Target, a glutaredoxin from Pseudomonadota: MAIVTMYYSDSCPFCKNAEKLLLSKGVEVDKIDTQQEPERFADIIAQIGSDSVPQIFIDGKHIGGFDDLSELDMDDELEPMLGLS

Starting nanobody binder, numbered sequentially along the chain: QVQLQESGGGLVQPGGSLRLSCAASGSISDFSVVGWYRQDPGKGRELVALILQSGEPLYAGSVKGRFTISRDNAKNTVYLEMSSLKPEDTAVYYCNARRKAGGGGPQNFWGQGTQVTVSS

Modelled complex:
């Protein structure tokens, strides 16, 4: 079972969509609130060069946002990456 | 090459206020995030505040409610308004700017630092 981490904010419309997609696969999501943990988010911004949310990581690998996650799912790549197939 | 220059530091009594400025030699609208870090001697740099490309500010818990970050893209300047200063806020304050290079990884720029000392 992969470790899924998602950086989010309360004002983020696509964060709910990303969480719903991941939960629909039966995985747990470690959600990191950018307002509550700005230091962790600052480090992520330095790594990926983007300050947008959501930002999703699977087993430490940067996936991107909801559009990137959705594309993996549509290509049947998401479930293998999560360790589900 | 982007250059960042901090100003506005100094000596202030507890409860006082200071305004730090960070002037950039290039356009700050090109950066994904700009912010302030601080460092005590013998310690690592710690986050103080960020201002995201969207304009949303993020603050470390120790300064939330006391510090305000803002940016003026027309002047290529980022500000840190500090109020209700405490001795624990004594540090060298560094301006930081980050952007994604076109074909390369993220670029990270630092200023030279400005000393803030809060002492009675």
């Amino acid at each position: 079972m992969a470790i899924v981490t998602m950086y989010y904010s309360d004002s983020c419309p696509f964060c709910k969509n990303a969480e719903k997609l991941l939960l629909s696969k039966g995985v747990e999501v470690d959600k990191i609130d950018t307002q509550q943990e700005p230091e962790r988010f600052a480090d992520i911004i330095a790594q990926i060069g983007s300050d947008s949310v959501p930002q999703i990581f699977i087993d430490g690998k940067h996936i991107g946002g909801f559009d990137d996650l959705s594309e993996l799912d549509m290509d049947d790549e998401l479930e293998p990456m999560l360790g589900l197939s | 090459q982007v250059q960042l220059q901090e100003s506005g530091g100094g000596l202030v009594q507890p409860g006082g206020s200071l305004r730090l400025s960070c002037a950039a030699s290039g356009s700050i609208s090109d950066f994904s995030v700009v912010g302030w870090y601080r460092q005590d001697p013998g310690k690592g740099r710690e986050l103080v505040a960020l201002i995201l490309q969207s304009g949303e500010p993020l603050y470390a818990g120790s300064v939330k409610g006391r510090f305000t970050i803002s940016r003026d893209n027309a002047k290529n300047t980022v500000y840190l308004e500090m109020s209700s200063l405490k001795p624990e806020d004594t540090a060298v304050y560094y301006c930081n700017a980050r952007r994604k290079a076109g074909g390369g990884g993220p670029q990270n720029f630092w200023g030279q630092g400005t000393q803030v000392t809060v002492s009675s």

All structures here were predicted, and every verdict on binding came from scoring those modelled interfaces rather than from measurement.

## Mutant 1

Changing V to F at position 33, in CDR1, gave a predicted loss against the starting design, the first parent. V33 had rested against I45 on a target helix, whereas the mutant could not be placed reliably. Phenylalanine is also hydrophobic, but its ring may have been too large for the space.

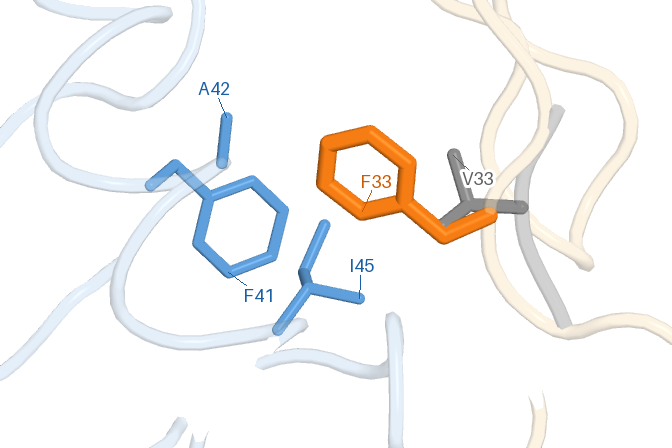
V to F at position 33, overlaid on the parent's pose near target F41, A42 and I45, with the old side chain gray, the new one orange and target residues blue. In every panel, a dashed line is a polar contact in that particular model; the text follows the consensus of the predictions, so the two can differ.

## Mutant 2

L to I at position 52, Y to R at 59 and K to G at 100 together brought a predicted loss. In CDR2, L52 had lain against target D51 and Y59 had grazed target P38, while K100 in CDR3 had brushed target G49. No dependable complex emerged. Isoleucine branches closer to the backbone than leucine and may have fitted less well, but its effect was not isolated.

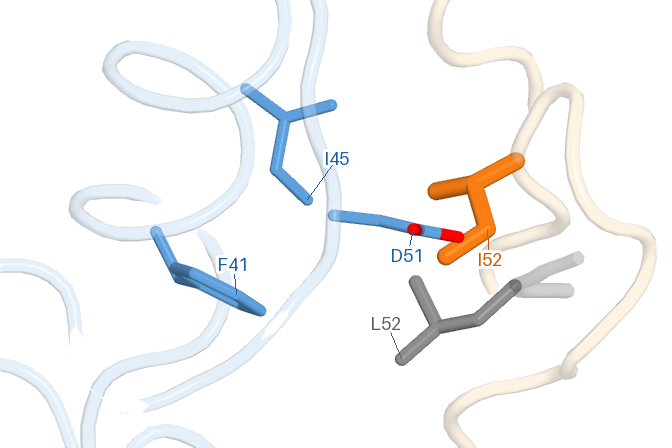
L to I at position 52, with target F41, I45 and D51.

## Mutant 3

Q to S at position 53, R to K at 98 and G to Y at 104 produced a large predicted gain. S53 kept the backbone hydrogen bond to target D51 and added one from its side chain, a short hydroxyl being a good partner for a carboxylate.

In CDR3, R98 had bonded to the backbone of target A42 and touched A46; K98 lay against target I45 instead. Like the glycine before it, Y104 made no consistent contact. Binder L58 picked up target P38, and binder V33 left I45. The serine bond was a plausible contributor, though no change could be credited alone. All three were carried forward in the new parent.

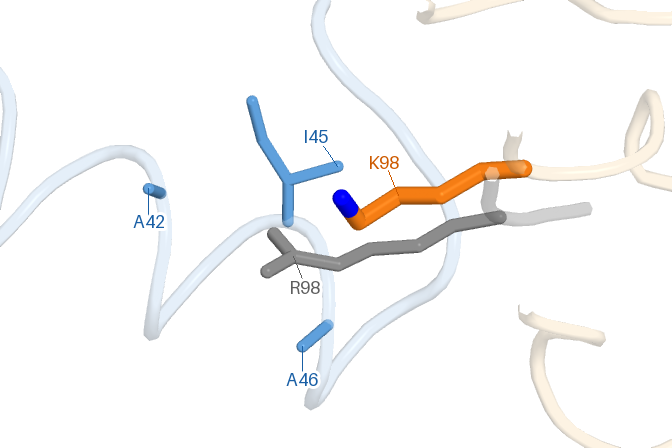
R to K at position 98, with target A42, I45 and A46.

## Mutant 4

A predicted loss followed from S to K at position 53, L to H at 58 and K to F at 98. K53 lost serine's bonds to target D51, and H58 gave up leucine's packing against target Q35, P38 and F41. The binder adopted a different pose, with F98 against target K61, H62, I63 and M81 instead of I45. That new patch apparently did not make up for the lost CDR2 contacts.

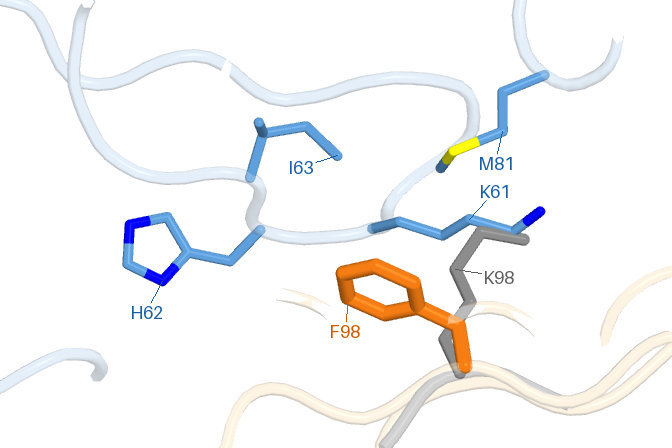
K to F at position 98, with the old binder overlaid on the new pose near target K61, H62, I63 and M81.

## Mutant 5

With S to D at position 54, P to E at 57 and Y to D at 59, all in CDR2, the predicted loss was large. S54 and Y59 had only skimmed target D51 and P38, respectively, and the backbone of P57 had bonded to target Q35. The mutant's placement was uncertain. Added negative charge near target D51 and E39 could have been repulsive.

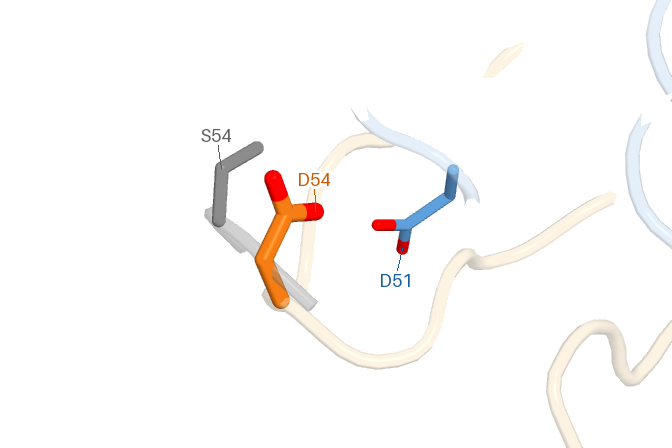
S to D at position 54, with target D51.

## Mutant 6

L to Y at position 52 was enough for a large predicted loss. The parent's leucine had nestled against target F41 and D51, and with tyrosine no convincing binding mode was found. The longer, rigid ring probably could not fit where leucine had.

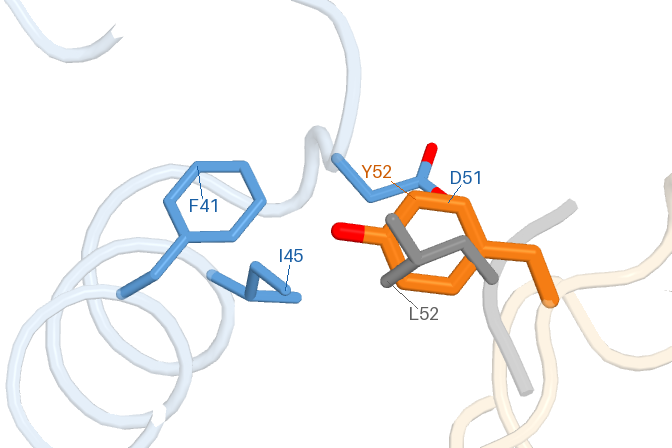
L to Y at position 52, overlaid on the parent's pose near target F41, I45 and D51.

## Mutant 7

Combining V to Y at position 33, L to W at 50 and E to Q at 56 led to a large predicted loss. In the parent, V33 touched target D51, while in CDR2 L50 met target A42 and E56 hydrogen-bonded to target Q35. The mutant had no trustworthy pose. Crowding by the aromatic rings seemed likely, echoing phenylalanine at 33, although the loss of charge at 56 might also have mattered.

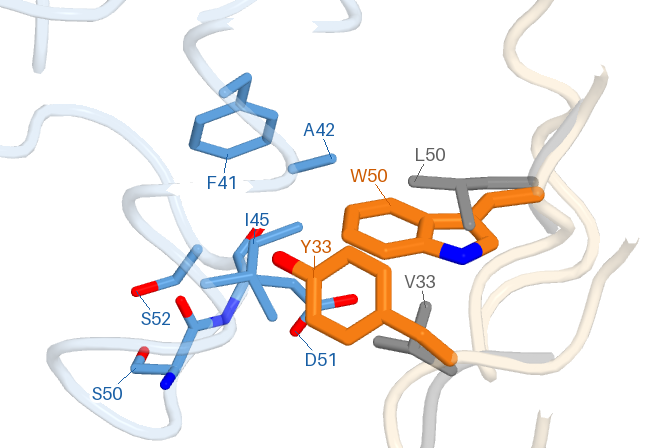
V to Y at position 33 and L to W at 50, overlaid on the parent's pose near target F41, A42, I45 and D51.

## Mutant 8

S to R at position 53 caused a large predicted loss. Serine had held target D51 through both backbone and side chain, but the arginine mutant could not be docked with confidence. Although arginine often pairs with aspartate, a close hydrogen bond seemed to matter more here than opposite charge, consistent with the earlier lysine mutant.

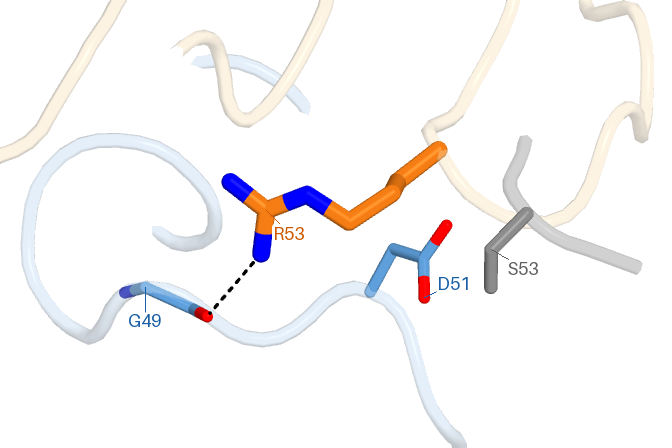
S to R at position 53, with target G49 and D51.

## Mutant 9

K to L at position 98 yielded a predicted gain. Lysine had leaned on target I45, whereas leucine settled against G49 in the adjoining target loop. The backbone of binder G61, in the framework, also gained a hydrogen bond to target E39. An uncharged side chain may have been easier to bury against this surface. L98 was kept in the new parent.

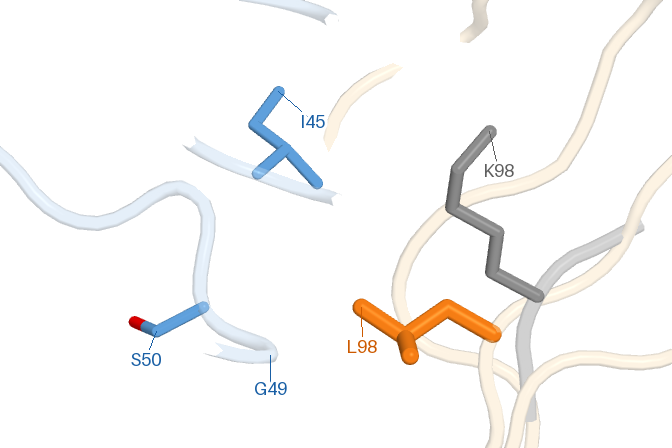
K to L at position 98, with target I45, G49 and S50.

## Mutant 10

L to Y at position 52, S to G at 54 and P to K at 57 resulted in a large predicted loss. The parent's L52 had met target F41 and D51, S54 had grazed D51, and the P57 backbone had bonded to target Q35. The mutant's pose was unresolved. Tyrosine at 52 had already done similar harm alone, so little could be learned about the other changes.

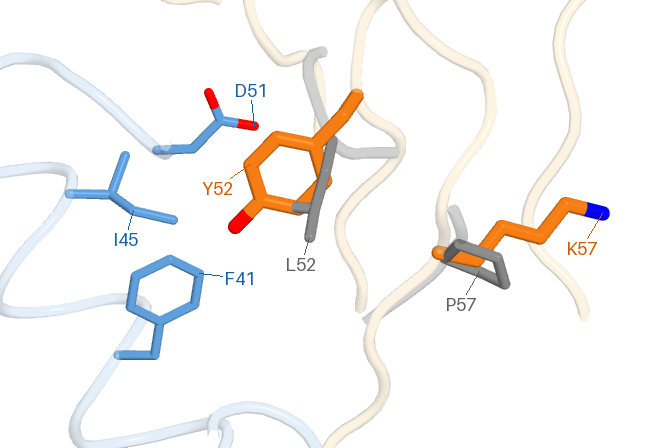
L to Y at position 52 and P to K at 57, overlaid on the parent's pose near target F41, I45 and D51.

## Mutant 11

For S to N at position 53, S to N at 54 and P to L at 106, the outcome was a predicted loss. N53 retained the backbone bond to target D51 but lacked the side-chain bond, and position 54 stayed marginal. In CDR3, L106 touched target G49 as proline had, while binder L98 lost its contact there. Either the missing bond or the displaced leucine could have been responsible.

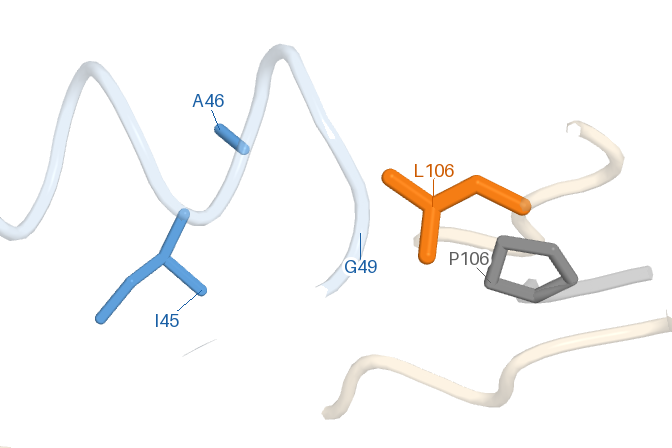
P to L at position 106, with target I45, A46 and G49.

## Mutant 12

P to E at position 57, G to I at 105 and Q to E at 107 added up to a predicted loss. E57 preserved the backbone bond to target Q35, and positions 105 and 107 made no lasting contact before or after. Binder G61 lost its bond to target E39, but the contacts at the changed sites did not explain the result.

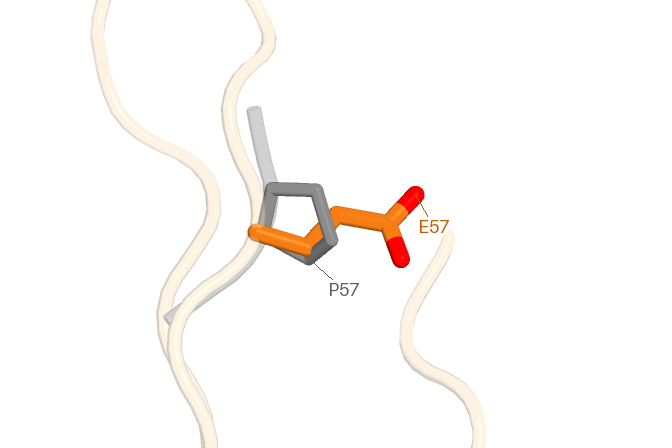
P to E at position 57, with no target residue close enough to be drawn.

## Mutant 13

A predicted gain came from A to T at position 101, G to D at 105 and P to S at 106, all in CDR3. Position 101 still made no consistent contact, D105 now brushed target G49, and S106 took over proline's contact with G49.

The larger difference was at binder Y104, which now packed against target I48 and S50 and hydrogen-bonded to Q55 on a target strand. Replacing a flexible glycine and a rigid proline may have reshaped the loop so that the tyrosine could seat. All three changes passed into the new parent.

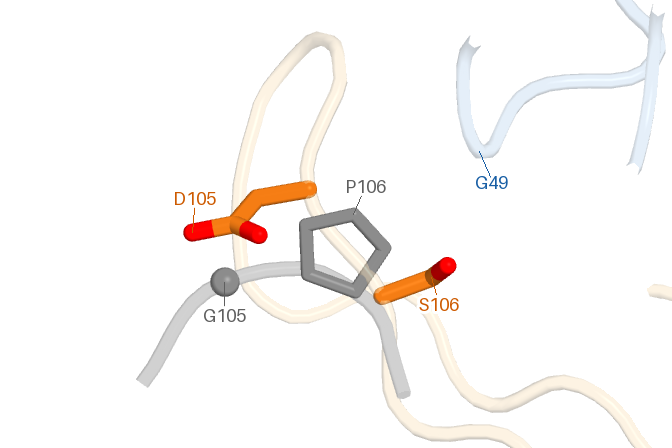
P to S at position 106 and G to D at 105, with target G49.

## Mutant 14

L to V at position 98, G to D at 103 and D to I at 105 gave a predicted loss. The shorter V98 only grazed target I45 and G49, and D103 lacked glycine's faint contact with target S50. I105 formed a backbone-to-backbone bond with target I48. Binder V33, L50 and N108 also gained contacts, with target I45, A42 and the A46 backbone, respectively. However, binder Y104 let go of target Q55 and S106 left G49, which apparently outweighed those additions.

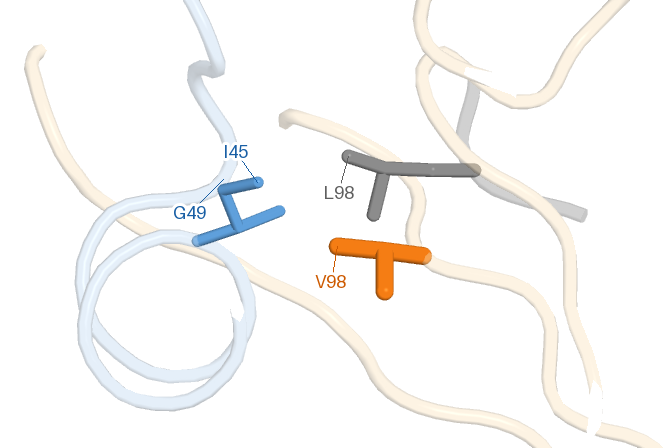
L to V at position 98, with target I45 and G49.

## Mutant 15

The predicted loss was large for L to G at position 58, L to Q at 98 and Y to S at 104. In the parent, L58 covered target Q35, P38 and F41, and L98 met target G49. Y104 lay against target I48, S50, Q55, H62 and G64, with hydrogen bonds to Q55, D68 and the G65 backbone. The mutant had no credible pose, probably because so much nonpolar surface was removed at once.

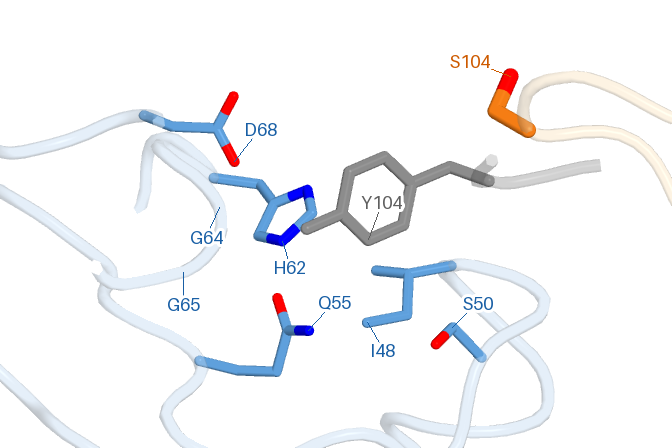
Y to S at position 104, overlaid on the parent's pose near target I48, S50, Q55, H62, G64, G65 and D68.

## Mutant 16

V to I at position 33 left predicted binding essentially unchanged. Isoleucine touched target D51 just as valine had. The site seemed to tolerate an extra carbon, though not the aromatic rings tried earlier. The parent kept V33.

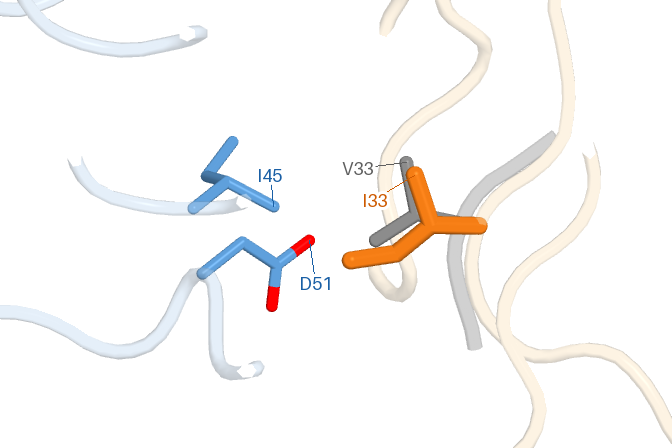
V to I at position 33, with target I45 and D51.

## Mutant 17

L to R at position 58, G to K at 103 and Y to N at 104 ended in a large predicted loss. R58 hydrogen-bonded to target T34 and still touched Q35, but abandoned P38 and F41. K103 brushed target I48 instead of S50, and N104 merely skimmed target I48 and H62, without tyrosine's bonds. Binder L50 gained contact with target A42, while binder P57 and G61 lost their backbone bonds to target Q35 and E39. The new polar contacts seemed a poor exchange for the leucine and tyrosine packing.

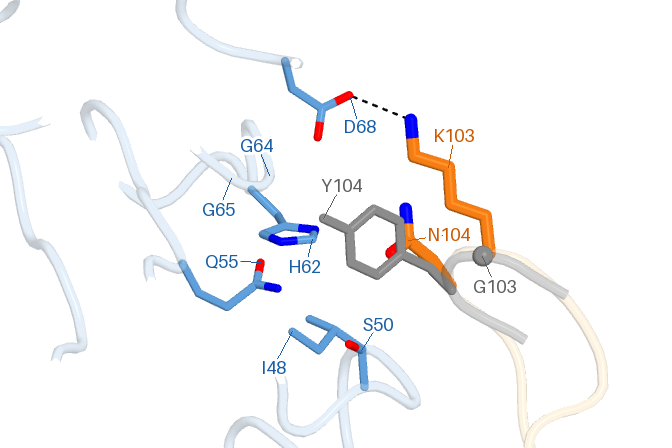
Y to N at position 104 and G to K at 103, with target I48, S50, Q55, H62, G64, G65 and D68.

## The best design

Mutant 13 was the best overall, with a confidently modelled interface and a large predicted gain over the start. It carried S53, L98, T101, Y104, D105 and S106.

Final sequence: QVQLQESGGGLVQPGGSLRLSCAASGSISDFSVVGWYRQDPGKGRELVALILSSGEPLYAGSVKGRFTISRDNAKNTVYLEMSSLKPEDTAVYYCNALRKTGGYDSQNFWGQGTQVTVSS

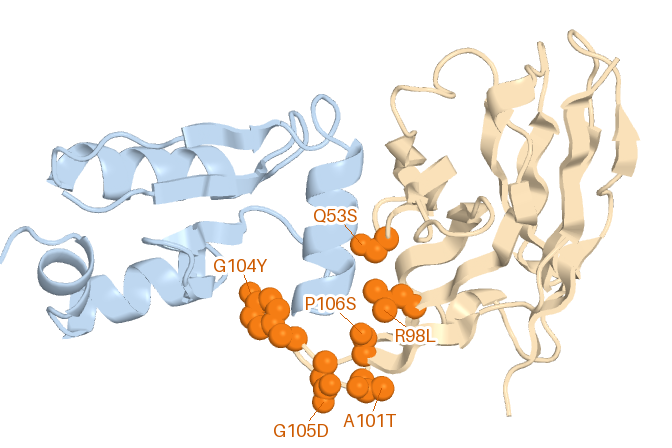
The whole final complex, with the target pale blue, the binder pale orange and side chains that differ from the start as orange spheres.

## What the target wants

In CDR2, the predictions favored leucine at binder position 52 against target F41 and D51, a short hydroxyl at 53 to bond with D51, and leucine at 58 over target Q35, P38 and F41. Binder E56 and the P57 backbone bonded to Q35. From the framework, L47 lay against target P38, E39 and A42, and the G61 backbone bonded to E39. Position 33 suited valine or isoleucine.

In CDR3, they favored leucine over lysine at 98, beside target G49, and tyrosine at 104, spanning target I48, H62 and G64 and bonding to Q55, D68 and the G65 backbone. The tyrosine engaged only once T101, D105 and S106 were present, so the surrounding loop appeared to matter too.

The predictions argued against phenylalanine at 33, tyrosine at 52 and arginine at 53, each tested alone. With less certainty, because the changes came in groups, they also disfavored added acidic residues in CDR2, glycine or polar side chains at 58, and small replacements for Y104.